Student: How can a nanobody grip a helical surface where a few hydrophobic side chains lie among many charges of both signs? That is the problem at this site on hemerythrin from an Acidimicrobiaceae bacterium.

The target sequence is: MDAIELLTGDHDEVRRLFDQFRSASDADNEDQERELQRQIFVELETHTRIEEDVFYPAVKELGVDGLTETVAEGIQEHHVVKVLMREIEDLSDHSVFKAKMTVLIENVEHHAEEEESDIFPQLREHMGQERLDELGDQLAAAK

The starting nanobody is: EVQLVESGGGLVQAGGSLRLSCVASGIDLDDDLLAWYRQPPGNERDWVATILDDFTKYADSVKGRFTVSRDNAKNTLYLQMNSLEPEDTATYYCWDVLNDIWGQGTLVTVSS

Structure prediction before any mutation:
Amino acid sequence: MDAIELLTGDHDEVRRLFDQFRSASDADNEDQERELQRQIFVELETHTRIEEDVFYPAVKELGVDGLTETVAEGIQEHHVVKVLMREIEDLSDHSVFKAKMTVLIENVEHHAEEEESDIFPQLREHMGQERLDELGDQLAAAK
Amino acid sequence: EVQLVESGGGLVQAGGSLRLSCVASGIDLDDDLLAWYRQPPGNERDWVATILDDFTKYADSVKGRFTVSRDNAKNTLYLQMNSLEPEDTATYYCWDVLNDIWGQGTLVTVSS
């Protein structure tokens, strides 16, 4: 499994959890909302960590114009997500919890879409399949 | 003052076990996203394990040998390390991920 397939799979798992959260939220099932919020947070911690520790350094090494700036933006998007996660962690107000989870989900979906549209094609063009496979192994080992 | 303090490190023979503790003061660890990291000598910090409530994840290198747990009544995070090998030698840190608070670390040395 190459790096793009692995990270796309991670994005799809997170999207699956987001769909489940939306269903629980629509039903006002507070216990399930919190259960899914915890699952989402563990998945987001893992995903942002392997991107920052393994993936983003490899992307920057390509030396493609604009990718270093794109990575820097991605790191700031991770930061915004972490700020929201911290604020949600201690919330007791259910309506504010729903609102912040909605904003968190939208930010993560936007971030994942940007990686899939702006970074992954550049890797396909410039990295070569052998390096993508190696990076995939490195990402899997870091999970 | 908010602090995380690790303890339980030391010298152990390969194949042995240790239990690390991370005690929090000034902050309640209940419901927090918590992690263990380790820094082998001369290397960068490596992720070891993450816990939130009853959801846990482990690095492949420690899966099946290490168990993360917590005792909310003692405000303490634990790392049970079994079947230790020399490559497990590192300073081990606990981290409250979303509050971004690190402990000072506890040294584990595994001798062959």

Tutor: It has to cover the hydrophobic groups while accommodating the charges around them. All structures and effects on binding here come from computation, and none is measured. Numbering is sequential along each chain, not an antibody scheme. Each step edits the incumbent, the best design so far.

Student: What does Leu52Gly do in the binder's CDR2?

Tutor: It is predicted to be severely damaging. Leu52 rests against target Arg38, Phe41 and Val42, whereas the glycine variant cannot be placed reliably. Losing the side chain probably removes important packing and may loosen the loop.

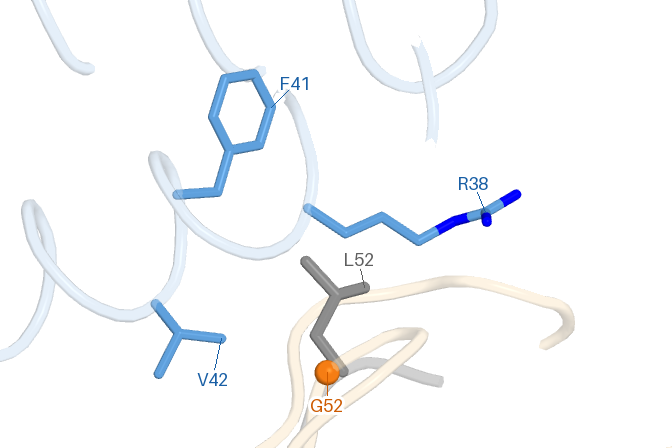
Leu52Gly is overlaid on the earlier pose, with the old side chain gray, the new residue orange, and target Arg38, Phe41 and Val42 blue. The close-ups each come from a single predicted structure, whose polar contacts are dashed; some don't hold up in repeat predictions, and the text doesn't count them.

Student: And Leu33Gly, in CDR1?

Tutor: This variant is also predicted to bind far more weakly. Leu33 packs against target Glu45 and hydrogen-bonds through its backbone to Glu89. No dependable pose emerges with glycine, so the side chain may help hold that backbone in place.

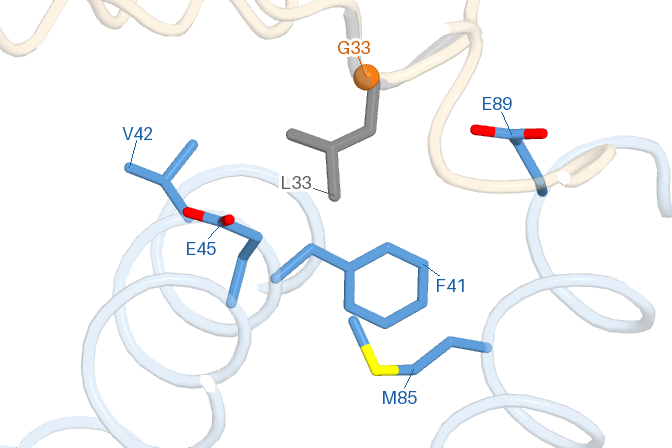
Leu33Gly is overlaid on the earlier pose near target Phe41, Glu45 and Glu89.

Student: What about Asp31Asn in the same loop?

Tutor: It is predicted to be advantageous and enters the incumbent. Both residues only graze target Glu89, so the contacts don't explain the gain. Removing a negative charge near that glutamate plausibly eases repulsion.

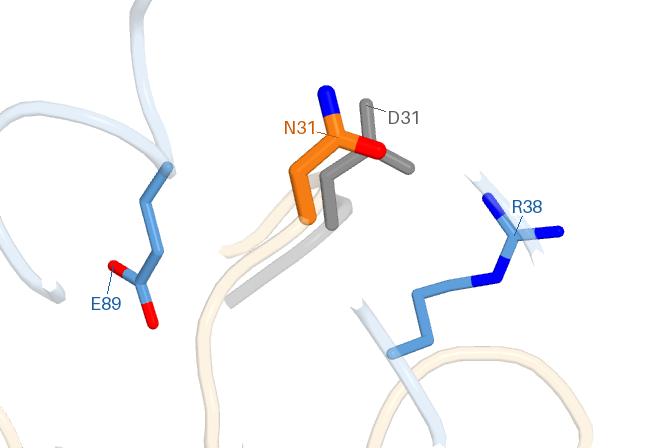
Asp31Asn is shown with target Arg38 and Glu89.

Student: How does Asn99Gln fare in CDR3?

Tutor: It is predicted to be tolerated, without a gain, so Asn99 stays. Glutamine still leans on target Arg86 but loses asparagine's hydrogen bond to it, suggesting that this bond contributes little.

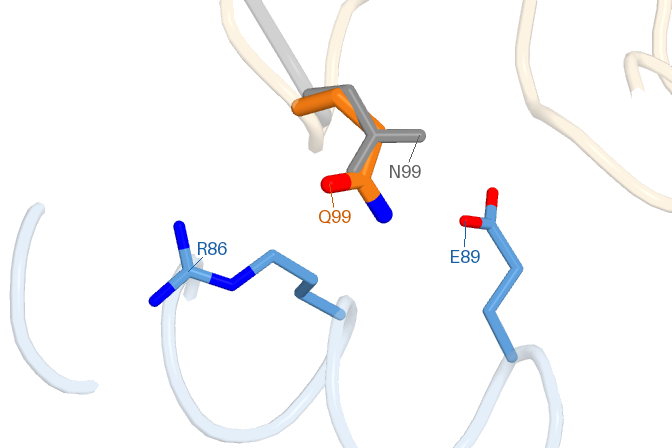
Asn99Gln appears beside target Arg86 and Glu89.

Student: What happens with Phe55Leu in CDR2?

Tutor: The design is predicted to bind more tightly and becomes the incumbent. Leucine keeps the contacts with target Arg38 and Gln39 and trades Glu35 for Val42, while binder Leu33 gains target Phe41. An aliphatic side chain against valine seems a better match than a ring against glutamate.

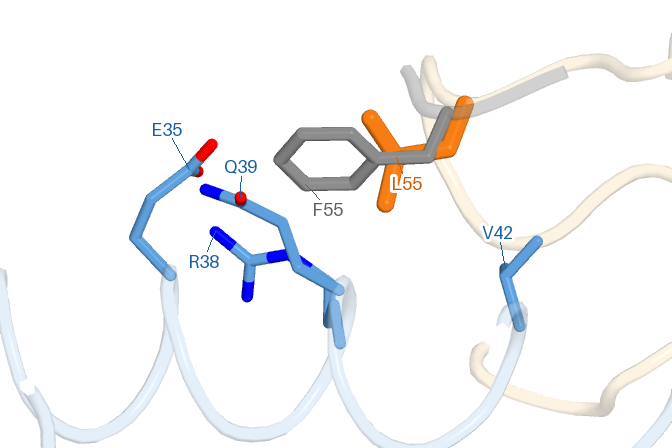
Phe55Leu is shown with target Glu35, Arg38, Gln39 and Val42.

Student: And Asp53Glu, nearby in CDR2?

Tutor: Predicted binding is about unchanged, and Asp53 is retained. Both acids lie against target Arg38, but only the shorter aspartate forms a salt bridge. That pairing appears dispensable, at least while the negative charge remains.

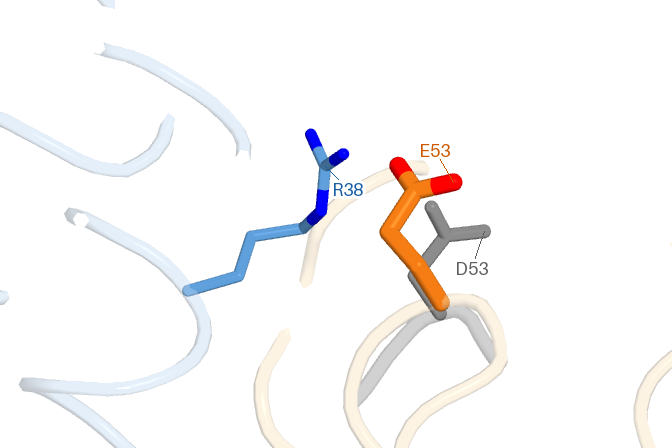
Asp53Glu is drawn next to target Arg38.

Student: What does Asn99Tyr do in CDR3?

Tutor: It is predicted to be damaging and is dropped. Tyrosine stays against target Arg86, but hydrogen-bonds to Asp90 instead, and binder Leu33 loses target Phe41. Since glutamine also gives up the Arg86 bond, the likelier cause is the bulky ring shifting the interface.

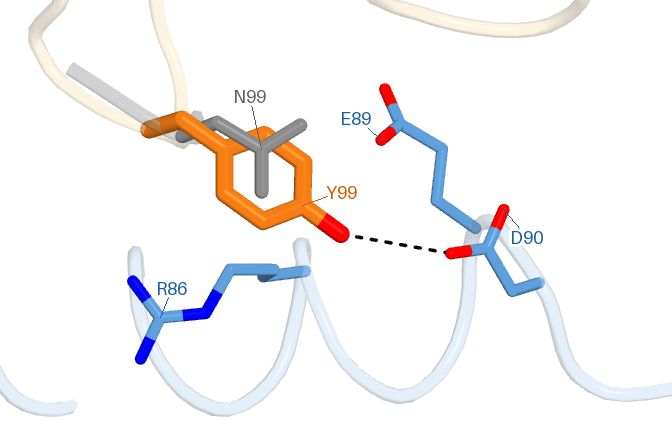
Asn99Tyr appears with target Arg86, Glu89 and Asp90.

Student: How about its neighbour, with Leu98Phe?

Tutor: The variant is predicted to bind far more weakly. Leu98 nestles among target Phe41, Lys82, Met85, Arg86 and Glu89. Phenylalanine loses Lys82, and binder Leu33 loses its backbone bond to Glu89. Binder Tyr37 now meets target Arg49, and binder Asp32 leaves its acidic neighbours, suggesting that the ring displaces the nanobody.

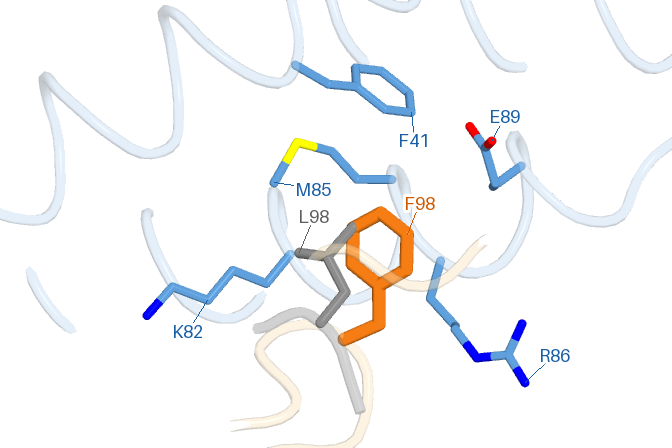
Leu98Phe is shown among target Phe41, Lys82, Met85, Arg86 and Glu89.

Student: What comes of Leu52Tyr in CDR2?

Tutor: It is predicted to be tolerated, leaving the incumbent as it is. Tyrosine keeps leucine's contacts, reaches target Glu89 and hydrogen-bonds to Gln37. Target Arg86 gains a bond to binder Leu98's backbone but loses packing with binder Asn99. Set beside glycine, this suggests that covering the patch matters more than adding contacts.

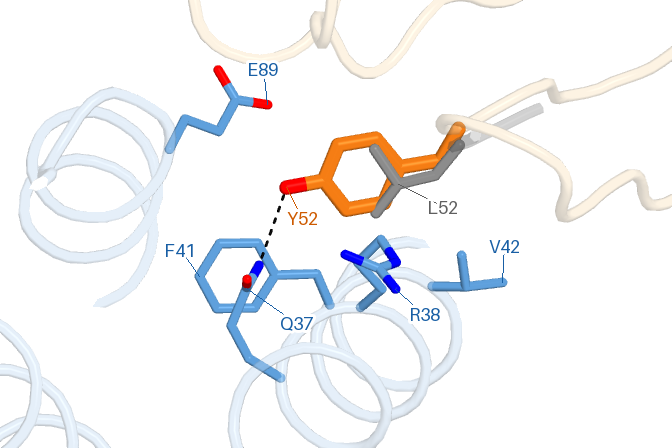
Leu52Tyr is drawn with target Gln37, Arg38, Phe41, Val42 and Glu89.

Student: And Leu98Trp in CDR3?

Tutor: That edit is predicted to be highly damaging. Leucine's fit around target Phe41 and Met85 gives way to an uncertain pose. Both aromatic replacements fare badly, so the space probably cannot take a large, rigid ring.

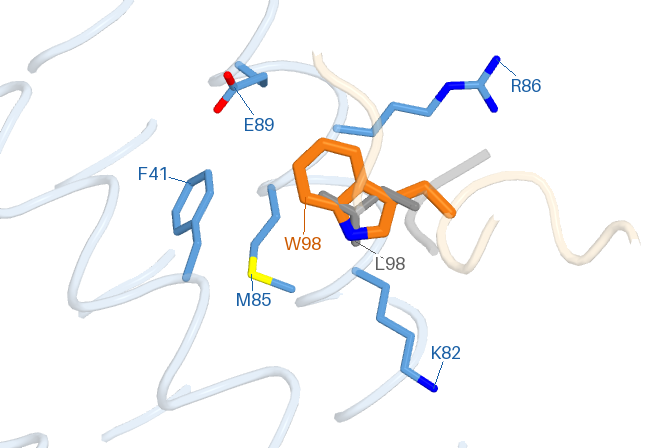
Leu98Trp appears among target Phe41, Lys82, Met85, Arg86 and Glu89.

Student: What does Thr50Arg do in CDR2?

Tutor: The design is predicted to bind more weakly, so threonine stays. In this incumbent Thr50 only brushes target Glu45. Arginine forms a salt bridge with it, hydrogen-bonds to Thr46 and touches Val42. However, binder Leu52, Leu55 and Lys57 lose packing against target Phe41, Gln39 and Val42, respectively. The long side chain apparently costs its neighbours more than it contributes.

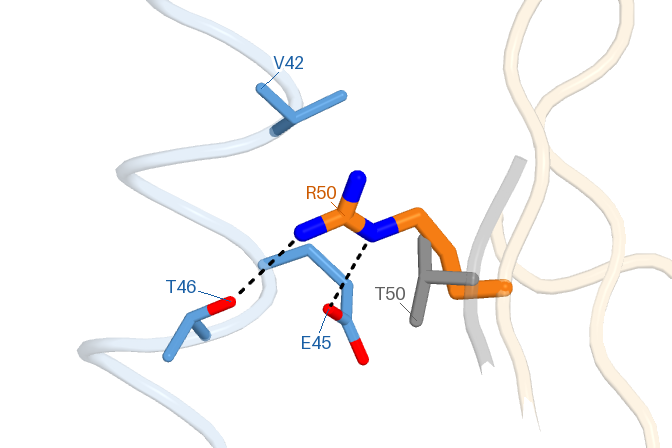
Thr50Arg is shown with target Val42, Glu45 and Thr46.

Student: How does the step with Asp100Gln in CDR3 turn out?

Tutor: It is predicted to be advantageous and is carried forward. Neither residue touches the target consistently. Elsewhere, binder Thr50 regains its starting hydrogen bond to target Glu45, while packing is lost between binder Leu33 and target Phe41, and between binder Asn99 and target Arg86. Less negative charge may help, but the contacts offer no clear explanation.

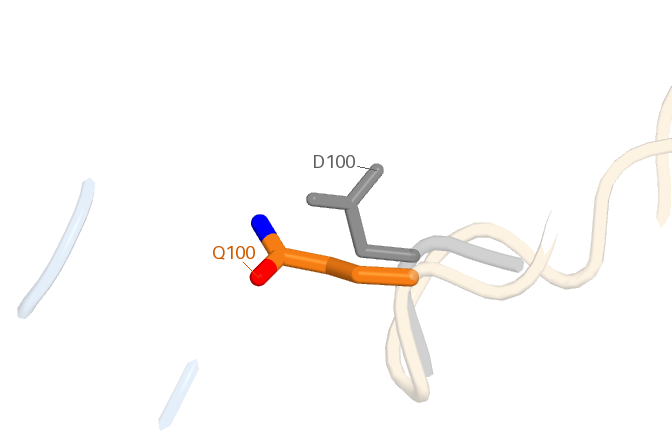
Asp100Gln is shown with no target residue close enough to draw.

Student: What about Leu33His in CDR1?

Tutor: It is predicted to be severely damaging. Where leucine engages target Glu45 and Glu89, histidine yields no trustworthy arrangement. A flat, polar ring is presumably a poor substitute for leucine's shape.

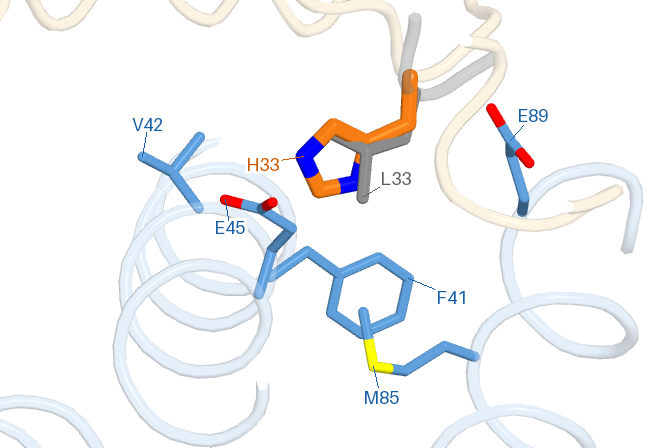
Leu33His is drawn near target Phe41, Glu45, Met85 and Glu89.

Student: And Leu33Ile?

Tutor: Even this isomer is predicted to bind far more weakly. Isoleucine touches target Phe41 and Glu45, but the backbone bond to Glu89 disappears, and binder Leu98 loses target Lys82. Branching closer to the backbone may distort the loop. Together with glycine and histidine, this points to a need for leucine's particular shape.

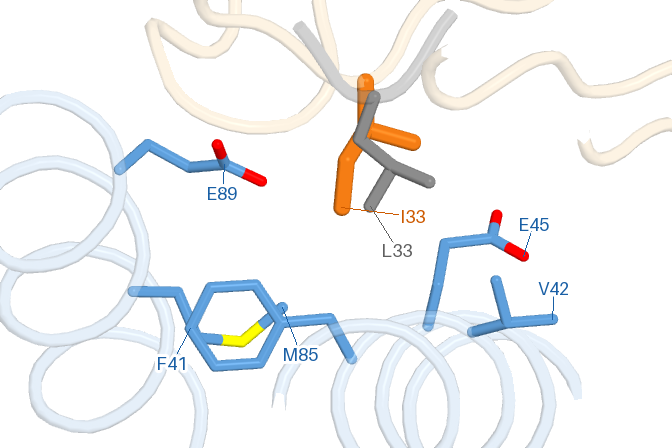
Leu33Ile appears near target Phe41, Glu45, Met85 and Glu89.

Student: What does Leu55Phe do in the present CDR2?

Tutor: The reversal is predicted to be damaging, so leucine remains. Phenylalanine exchanges target Val42 for Glu35 again, and renewed packing of binder Asn99 against target Arg86 does not compensate. The preference for leucine thus holds in both backgrounds.

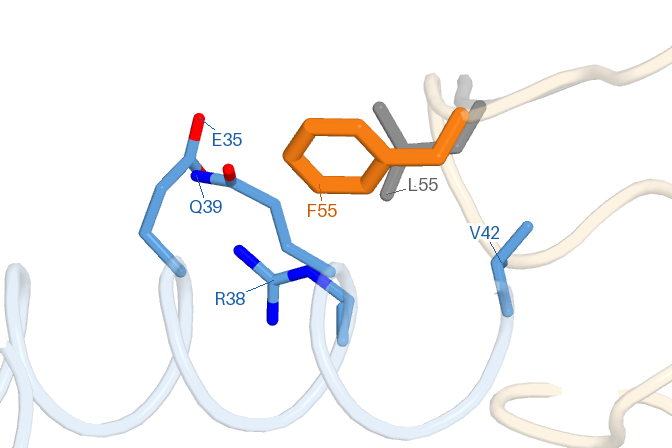
Leu55Phe is shown with target Glu35, Arg38, Gln39 and Val42.

Student: How does Asp32Val fare in CDR1?

Tutor: This variant is predicted to bind more tightly and takes over as incumbent. Aspartate sits close to target Glu89 and Asp90, both negative like itself, whereas valine packs against Glu89. The edit probably replaces repulsion with contact along the glutamate's carbon chain.

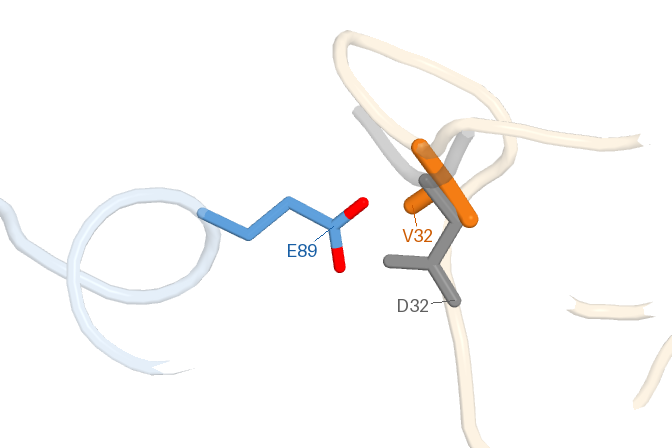
Asp32Val is drawn beside target Glu89.

Student: And Lys57Pro in CDR2?

Tutor: It is predicted to be highly damaging. Lys57 lies against target Val42 and forms a salt bridge with Glu43, while the proline variant has no reliable placement. Proline removes charge and reach and also constrains the backbone, and any of these could be responsible.

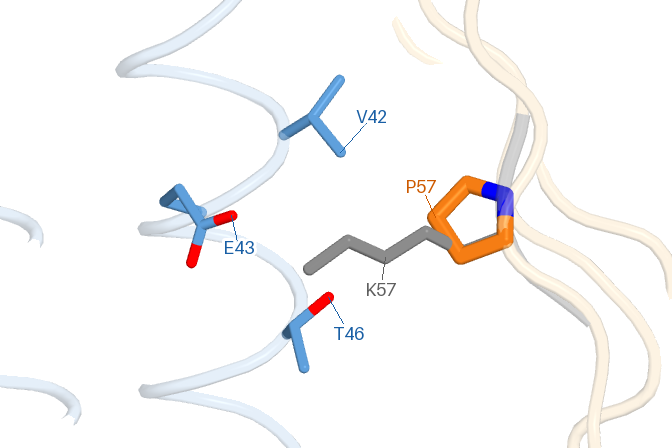
Lys57Pro is overlaid on the earlier pose near target Val42, Glu43 and Thr46.

Student: Which design comes out best overall?

Tutor: The one carrying Asp31Asn/Asp32Val/Phe55Leu/Asp100Gln. It is predicted to bind far more tightly than the start, with a confidently modelled interface.

Its sequence is: EVQLVESGGGLVQAGGSLRLSCVASGIDLDNVLLAWYRQPPGNERDWVATILDDLTKYADSVKGRFTVSRDNAKNTLYLQMNSLEPEDTATYYCWDVLNQIWGQGTLVTVSS

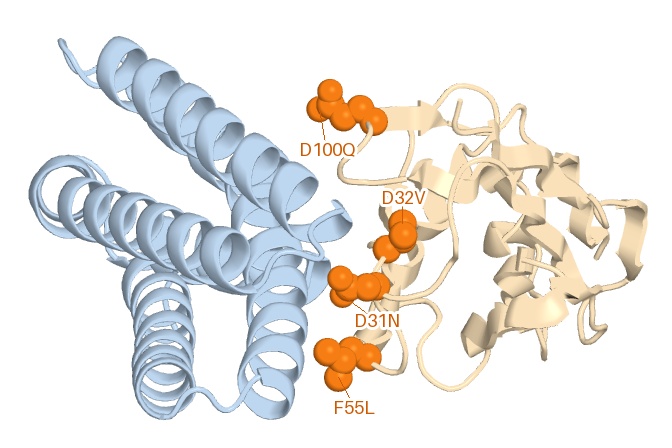
The final complex shows the target in pale blue and the binder in pale orange, with side chains that differ from the start as orange spheres.

Student: So what does this target want from a binder?

Tutor: The predictions favor closely fitting leucines: binder Leu33 against target Glu45, with its backbone bonded to Glu89; binder Leu98 among target Phe41, Lys82, Met85 and Arg86; and binder Leu55 reaching target Val42. Binder position 52 needs a substantial side chain over target Arg38 and Val42, and either leucine or tyrosine serves.

Around these, the favored design pairs binder Lys57 with target Glu43, binder Thr50 with target Glu45, and an acid at binder position 53 with target Arg38. Framework Trp47 contacts target Arg49 and Lys143, though no edit tests it.

The predictions also favor neutral residues over aspartate at binder positions 31, 32 and 100, with the clearest rationale at 32, beside target Glu89 and Asp90. In the binder, they disfavor the aromatic rings tried at 55, 98 and 99, glycine at 52, arginine at 50, proline at 57 and every tested replacement of Leu33. New contacts seem worth little here if they disturb the existing fit.